# Shaping a minibinder against nicotinamide N-methyltransferase

An exposed β-strand poses two chemical problems at once: its backbone needs hydrogen-bond partners, and its side chains need a complementary surface. At the modelled site on nicotinamide N-methyltransferase, such a strand was rich in leucine and isoleucine, with acidic residues among them and a partly hydrophobic helix nearby. A binder had to cover nonpolar surface while accommodating charge.

Target sequence: MESGFTSKDEYLRHFNPRDYLEKYYNFGSKPSAENQILKHLLKNLFKIFCLGGVKGDLLIDIGSGPTIYQLLSACESFKEIIATDYTDQNLQELEKWLRKEPGAFDWSPVVTYVCDLEGNRVKGPEKEEKLRRAVRQEPGQPAQARGLPGGRGRAEEQ

Starting binder, 63 residues: MKYELEMILRPNGRTRYLFKITDGDKVAFALVKADSLEEAIEFLEEFLEKYPDVGGVFSEILN

The predicted pose of the binder on its target:
């Protein structure tokens, strides 16, 4: 009776982007299956954006969630990146990192790993600044609400 | 304005679909996280309806 309507509403009321980030993206704590999945994704993204010739003036990231890892190699190939997600709490968590607010999630271990993949042409802080300059946020659209990633499971990569 | 699927990023988690979008000599790409290609196309088309061409997307967001 409540599954269709309350699933989206319960996601919006109960999903905590920070808890999600700490669970799946705490890259420097312990070796984990999540860390290996993330490394695999980062290598693929590096191959696509840095080696594969996928480049242009604009990249649109639809369903960005609260994460920036998917954009780290992309900012080497695109001057402007639009990150869009329907969920206000995802947008707010990402905005904390973009604005360097206290309490923002610490992506530096992931950034360092990506810099290593890219041959250390720039160091982590410079890479973060490059990404921050490239990213602009936009609200998600109604169709994205119908297919919210968290409505089916926990990990976007799982 | 045209778009075409370039790649599917299918790790052990949620799939991302990479689309190339062209409008004349302007090129953009979209990464779309979705549970299927059909859903990814729906999300992409909804976004592009707000910005009916790549030129409009560049103008509204980059200005």
């Amino acid at each position: 009776m409540e599954s269709g309507f309350t699933s989206k509403d319960e996601y919006l009321r109960h999903f905590n982007p920070r808890d999600y980030l700490e669970k799946y993206y705490n890259f420097g704590s312990k070796p984990s299956a999540e860390n290996q999945i993330l490394k695999h994704l980062l290598k693929n993204l590096f191959k696509i954006f840095c080696l594969g010739g996928v480049k242009g003036d604009l990249l649109i990231d639809i369903g960005s969630g609260p994460t920036i890892y998917q954009l780290l190699s992309a900012c080497e190939s695109f001057k402007e990146i639009i990150a869009t997600d329907y969920t206000d709490q995802n947008l707010q968590e990402l905005e904390k990192w973009l604005r360097k607010e206290p309490g923002a999630f610490d992506w530096s271990p992931v950034v360092t790993y990506v810099c290593d993949l890219e041959g250390n042409r720039v160091k982590g802080p410079e890479k973060e600044e490059k990404l921050r300059r490239a990213v602009r946020q936009e609200p998600g659209q109604p169709a994205q609400a119908r297919g919210l990633p968290g409505g089916r499971g926990r990990a976007e990569e799982q | 304005m045209k778009y075409e699927l370039e790649m599917i990023l299918r790790p052990n988690g949620r799939t991302r679909y990479l689309f190339k979008i062209t409008d004349g000599d302007k090129v953009a790409f979209a990464l779309v996280k979705a549970d299927s290609l059909e859903e990814a196309i729906e999300f992409l088309e909804e976004f592009l309806e707000k910005y009916p061409d790549v030129g409009g997307v560049f103008s509204e967001i980059l200005n």

All structures and binding effects described here were predicted by computation, and none was measured.

In the starting model, binder strand 3 paired with the target strand, joining the backbones of Phe29, Leu31 and Lys33 to target Leu58, Ile60 and Ile62. Binder strand 1 and the following loop met target Leu41 and Ile48, while both binder helices helped cover the target strand. Each variant was made from the best design so far, called the parent, and compared with it.

## Variant 1

The predicted result of R16E/E39D/L62Y/N63S was a setback. On binder strand 2, Glu16 kept the hydrogen bond that arginine had made to target Tyr69, but the reversed charge may have suited this acidic neighbourhood poorly. Binder residue 62 moved from target Glu80 to Asp57, while binder Asp39 and Ser63 made no lasting contact.

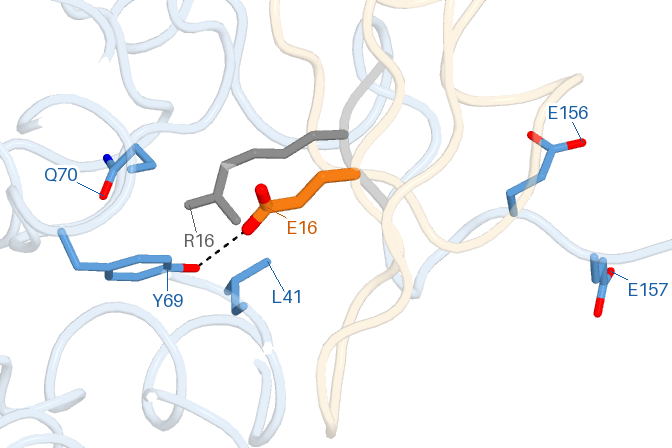
R16E is shown near target Leu41, Tyr69 and Gln70, with the old side chain gray, the new one orange and target residues blue. Throughout, dashed lines are the polar contacts of just the one model drawn; a bond that most other predictions lack is treated as absent in the text.

## Variant 2

Computed affinity following L9M/A30R/L31K/V32N turned out far lower. No reliable binding arrangement emerged, so the new contacts could not be read. In the parent, binder Leu9 touched target Ile48, and binder residues 30 to 32 lay along the target strand. Three consecutive charged or polar side chains plausibly disrupted that hydrophobic seam.

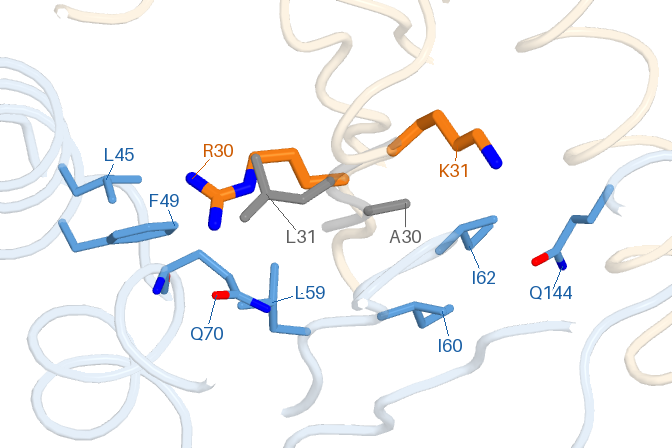
L31K and A30R are overlaid on the parent's pose, beside target Leu59, Ile60 and Ile62.

## Variant 3

Swapping in N12P/F29Y gave a stronger predicted binder, which became the parent. Binder loop residue Asn12 had lacked a stable partner, whereas Pro12 rested against target Tyr24 and hydrogen-bonded through its backbone to target Tyr20. Proline restricts backbone motion and may have steadied the loop. Binder Tyr29 retained the strand pairing and its packing against target Val54 and Phe78. The binder also shifted, giving its Arg16 a salt bridge to target Asp61, so this comparison could not assign the gain to either substitution.

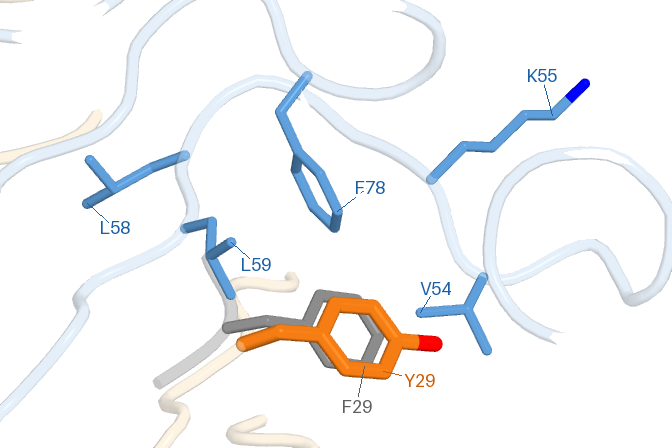
F29Y is shown with target Val54, Lys55 and Phe78.

## Variant 4

In silico, L18A/A30P/L31H/F43M sharply lowered affinity, and no dependable complex was obtained. In the parent, binder Leu18 had contacted target Phe49, and binder Phe43 had contacted target Arg152. Proline lacks an amide hydrogen and fits poorly within a sheet, so binder Pro30 may have distorted strand 3, although the simultaneous replacement of two leucines could also have mattered.

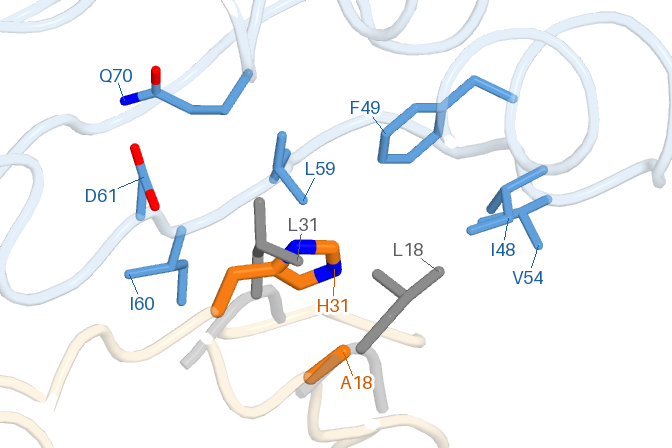
L31H and L18A are shown with target Phe49, Val54, Asp61 and Gln70.

## Variant 5

For P12N/K33Q/F43K/E60Q, the prediction was a large setback. Restoring binder Asn12 exchanged the contacts with target Tyr20 and Tyr24 for one with Ile37, and the binder moved. Its Gln33 kept the backbone bond to target Ile62, its Lys43 packed against that same residue, and its position 60 remained unengaged. Losing the proline was a plausible contributor, but was not tested alone.

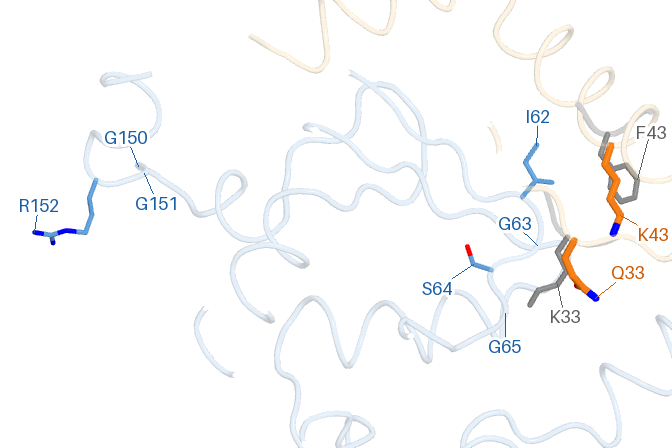
K33Q and F43K appear beside target Ile62, Gly63 and Arg152.

## Variant 6

Predicted affinity following P12R/R14M/A28V/L62Q was lower. Binder Val28 reached target Ile60 as well as Leu58, but the other substitutions all surrendered contacts. Binder Arg12 lost target Tyr20 and Tyr24, binder Met14 lost a hydrogen bond to the backbone of target Arg152, and binder Gln62 left target Asp57. These losses apparently outweighed the added packing.

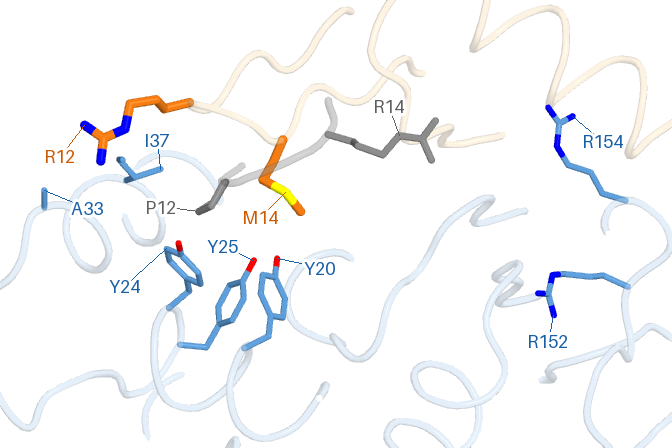
R14M and P12R are shown with target Tyr20, Tyr24, Tyr25 and Arg152.

## Variant 7

With Y29F/E60A swapped in, the design was predicted to bind much like the parent, which was retained. Binder Phe29 matched tyrosine in strand pairing and in packing against target Val54 and Phe78, and binder position 60 had no persistent partner before or after. The hydroxyl therefore seemed dispensable, pointing to binder Pro12 as the likelier source of the gain in variant 3.

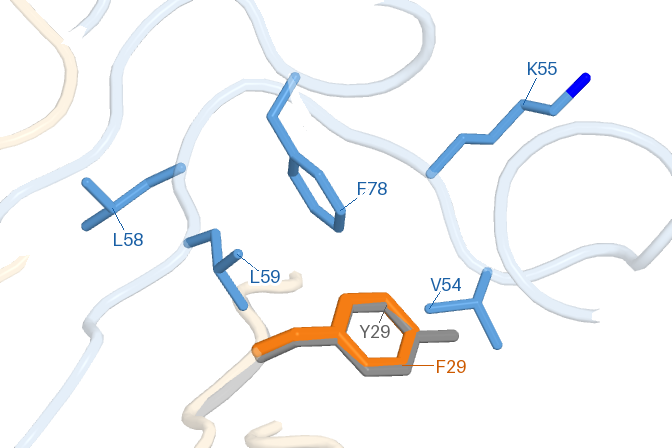
Y29F is shown among target Val54, Leu58 and Phe78.

## Variant 8

In the calculations, I61F/L62F left affinity essentially unaltered, and the pair was not kept. At the end of binder helix 2, Ile61 had touched target Leu58 and Glu80, whereas Phe61 found no regular partner. Binder Phe62 gave up target Asp57 and only grazed Leu58. The contacts did not explain why these losses cost so little.

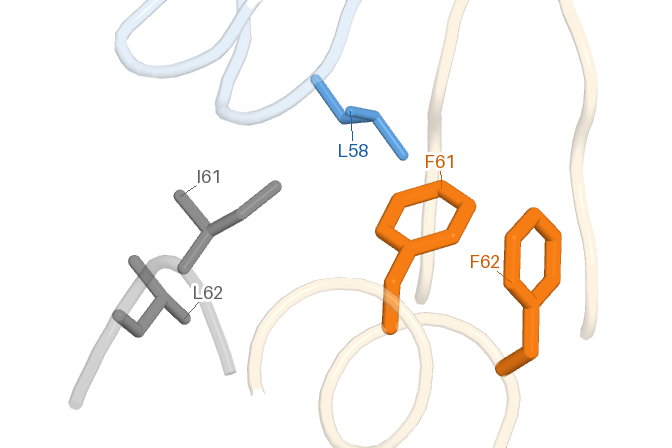
I61F and L62F appear near target Leu58, with the old binder superimposed on the new pose.

## Variant 9

The computed result of L9V/P11A/F58R/L62F was an improvement, and all four substitutions were carried forward. Binder Val9 only brushed the target helix on which leucine had packed, while binder Ala11 settled against target Leu41. Binder Arg58 preserved contact with target Leu58, and binder Phe62 was unengaged.

The smaller side chains may have let the loop reseat. As the binder shifted, its Pro12 moved from target Tyr20 and Tyr24 to Ile37, and its Arg14 gained a hydrogen bond to target Tyr25 and packing against Leu41. Binder Arg16 gave up its salt bridge to target Asp61.

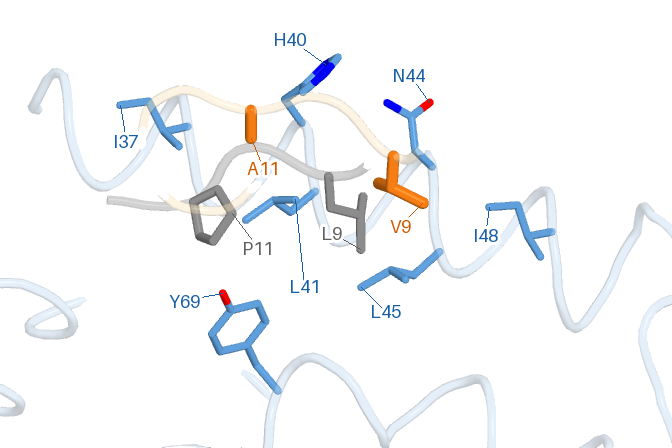
L9V and P11A are shown with target Leu41, Asn44, Leu45 and Ile48.

## Variant 10

Modelled affinity after R14K/L31E turned out lower. Although still positive, binder Lys14 lost arginine's contacts with target Tyr25, Glu34 and Leu41, suggesting that charge alone was insufficient there. Binder Glu31 maintained the strand pairing but placed a carboxylate near target Asp61. Either the lost loop contacts or this repulsion could have accounted for the decline.

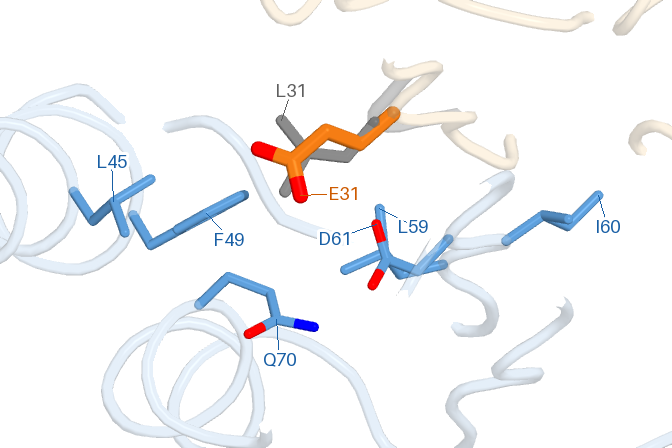
L31E is shown with target Leu45, Phe49, Asp61 and Gln70.

## Variant 11

Introducing K26D/F43K/V57I/I61F produced a stronger binder in the model, and it became the parent. Binder Phe61 now lay against target Ile82 and the stretch from Arg136 to Pro139, while neighbouring binder Phe62 gained target Ile81 and Arg136. Binder Ile57 engaged target Leu58, binder Lys43 engaged target Ile62, and binder Asp26 remained free.

Broader packing by helix 2 was a reasonable explanation, though no substitution was isolated. I61F had earlier appeared in a neutral variant and F43K in a much poorer one, so a group's outcome was an uncertain guide to its members.

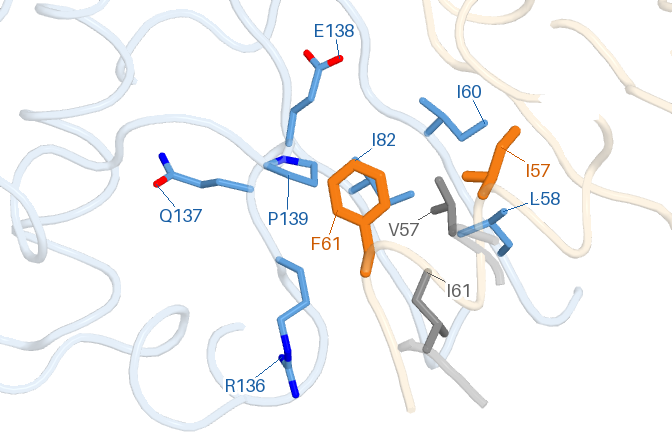
I61F and V57I appear beside target Leu58, Ile82 and Pro139, with the old binder superimposed on the new pose.

## Variant 12

In silico, M7N/R10E/L31F/F47M reduced affinity. Binder Phe31 added packing against target Leu45 and Phe49, and binder Asn7 still touched target Ile48, although with a polar group. However, binder Glu10 lost the backbone hydrogen bond to target His40, and binder Met47 no longer reached target Thr84 or Glu138. Any benefit from the new ring seemed too small to compensate.

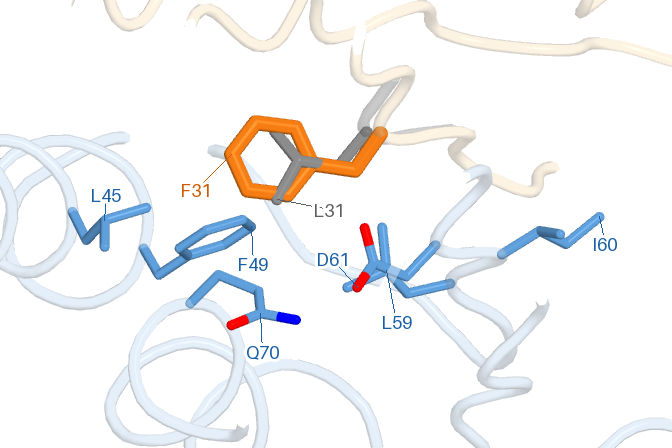
L31F is shown beside target Leu45, Phe49 and Leu59.

## Variant 13

A11V/Y29V/A30H/F62Y amounted to a large predicted setback. Binder Val11 and Val29 preserved their predecessors' contacts, but binder Tyr62 lost the patch formed by target Glu80, Ile81, Ile82 and Arg136. Binder His30 pressed against target Ile60, which alanine had only skimmed, and may have crowded the paired strands.

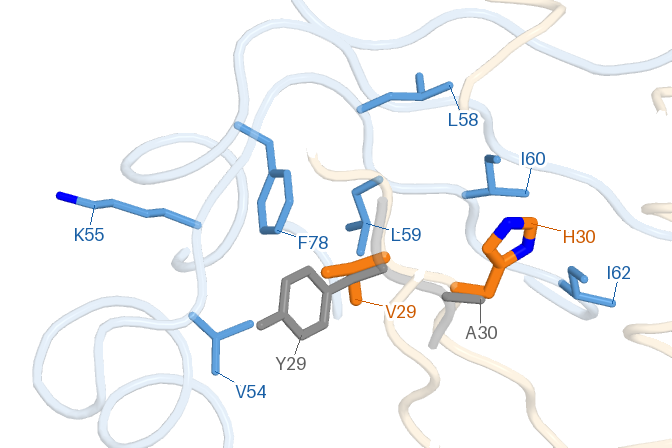
Y29V and A30H are shown with target Val54, Leu59, Ile60 and Phe78.

## Variant 14

Expected affinity following P12I/R16K/L18A/A30L was far lower. Binder Ile12 lost target Ile37, binder Ala18 lost target Val54, and binder Lys16 traded target Tyr69 and Gln70 for a salt bridge with Asp61. Binder Leu30 gained packing against target Ile60 and Ile62. Because leucine suited that surface chemically, any harm at position 30 more likely came from size.

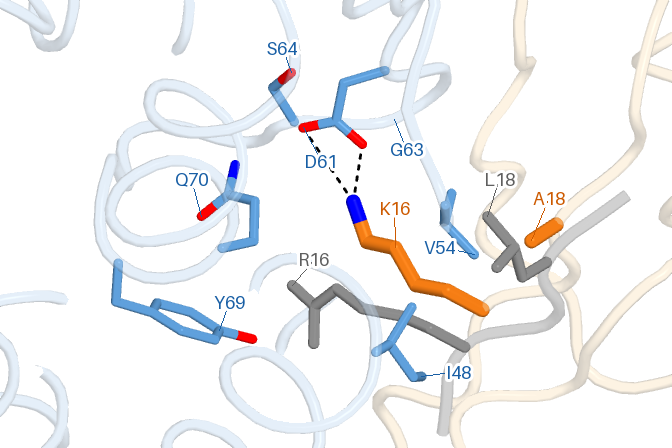
R16K and L18A appear with target Val54, Asp61, Tyr69 and Gln70.

## Variant 15

Swapping in R14Q/V32L/F47M/F62I left a much weaker predicted binder. Binder Gln14 hydrogen-bonded to target Tyr69 instead of Tyr25. Binder Leu32 still touched target Ile62, but adjacent binder Lys33 lost its backbone bond to that residue. With binder Met47 covering less of the target and binder Ile62 disengaged, the damage was probably spread over several regions.

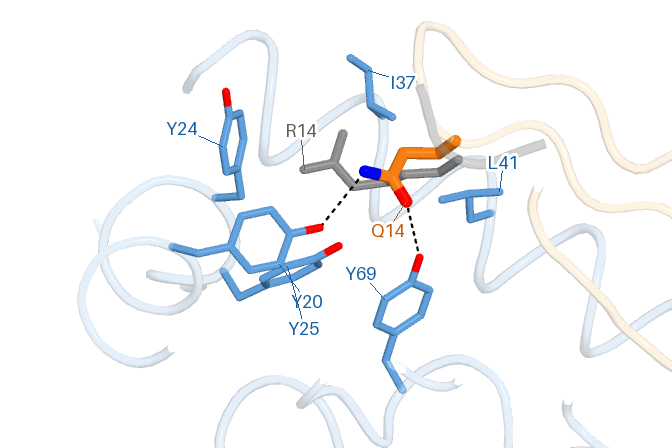
R14Q is shown among target Tyr25, Ile37, Leu41 and Tyr69.

## Variant 16

By computation, R14P/R16Q/Y29A/L31Y lowered affinity. Binder Tyr31 packed widely, reaching target Leu45, Phe49 and Leu71 and hydrogen-bonding to the backbone of target Gln70. Binder Gln16 kept its bond to target Tyr69, but binder Pro14 lost all of arginine's contacts and binder Ala29 lost target Val54. One richly connected residue was evidently not enough to carry the variant.

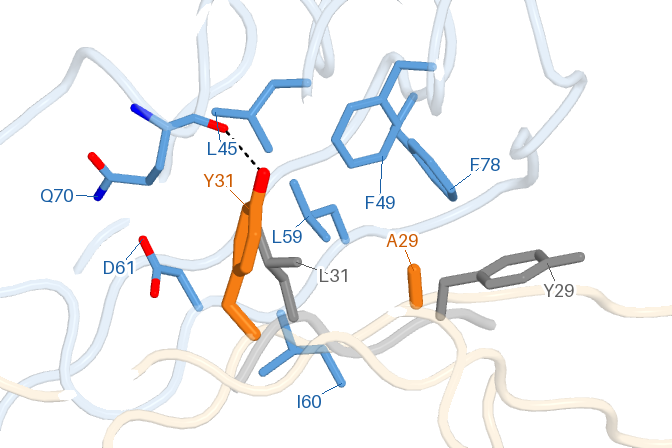
L31Y and Y29A are shown with target Leu45, Phe49, Gln70 and Phe78.

## Variant 17

The modelled result of F47H/F62W was a setback. In binder helix 1, His47 kept most of phenylalanine's contacts and hydrogen-bonded to target Glu138. Binder Trp62 bonded to target Glu80 but lost Ile81, Ile82 and Arg136. The new hydrogen bonds may not have repaid the lost packing or the cost of placing a polar ring against target Ile60 and Ile62.

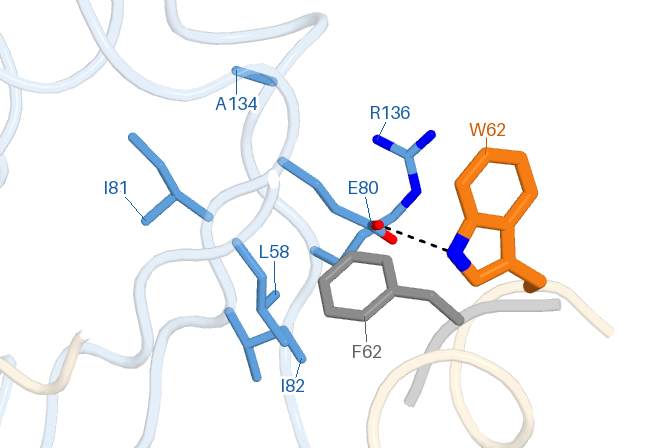
F62W is shown beside target Glu80, Ile81, Ile82 and Arg136.

## Variant 18

Predicted affinity after A30R/F47M turned out far lower. Binder Arg30 brought a long, charged side chain against target Ile60 and Ile62, and binder Tyr29 lost its backbone bond to target Leu58. Binder Met47 lost target Ile60 and Glu138. Since F47M had accompanied a smaller decline in variant 12, arginine prying at the strand pairing was the likelier main cause.

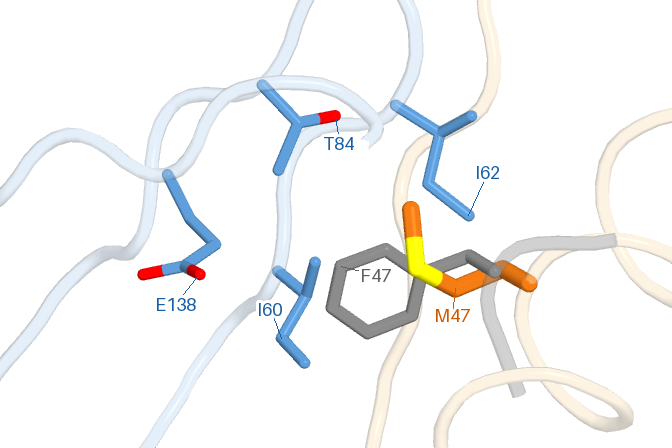
F47M is shown with target Ile60, Ile62, Thr84 and Glu138.

## Variant 19

With R14W/I21M/Y29V/F61E in place, the binder ended up weaker in the prediction. Its Glu61 lost all the packing that phenylalanine had made around target Ile82 and Pro139, and its Trp14 exchanged target Tyr25 and Ile37 for Tyr69 as the binder shifted. New packing of binder Met21 against target Ile60, and of binder Val29 against target Leu59, apparently failed to compensate.

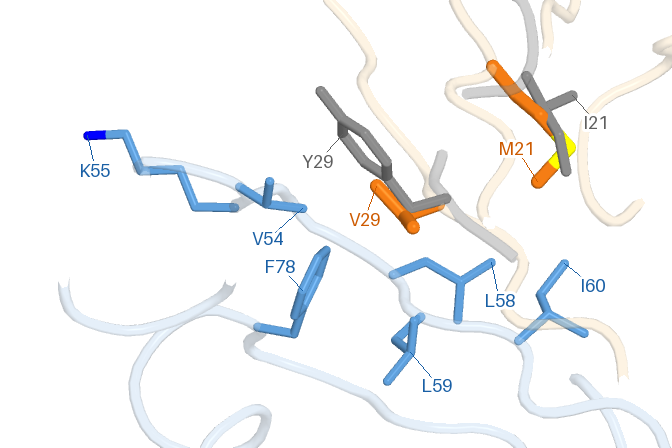
Y29V and I21M appear with target Val54, Leu59, Ile60 and Phe78.

## The resulting design and what the site favored

Variant 11 was the best design overall and was predicted to bind far better than the start. It combined N12P/F29Y, L9V/P11A/F58R/L62F and K26D/F43K/V57I/I61F, and its interface was modelled with confidence.

Final sequence: MKYELEMIVRAPGRTRYLFKITDGDDVAYALVKADSLEEAIEKLEEFLEKYPDVGGIRSEFFN

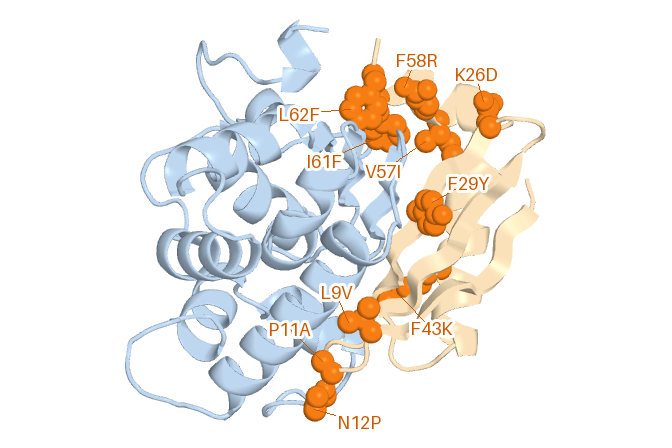
The whole final complex shows the target in pale blue and the binder in pale orange, with side chains that differ from the start as orange spheres.

The predictions favored an intact pairing between the backbones of binder residues 29, 31 and 33 and target Leu58, Ile60 and Ile62. Along that binder strand, the best designs had tyrosine or phenylalanine at 29, alanine at 30, leucine at 31 and valine at 32. Every replacement of binder Ala30 accompanied a large predicted loss, although none was made alone.

On one flank, the models favored hydrophobic cover: binder Phe47 over target Ile60 and Ile62, binder Ile57 against target Leu58, and binder Phe61 and Phe62 around target Ile82 and Arg136. Binder Arg58 complemented the acidic rim at target Asp57 and Glu80. On the other flank, they favored compact binder Ala11 and Pro12 against the target helix, binder Leu18 on target Val54, and arginines at binder positions 14 and 16 that hydrogen-bonded to target Tyr25 and Tyr69.

Because substitutions always came in groups, these preferences remained inferences. The predictions argued against bulk or proline at binder position 30, negative charge near target Asp61, and exchanging well-seated phenylalanines or loop arginines for new contacts elsewhere.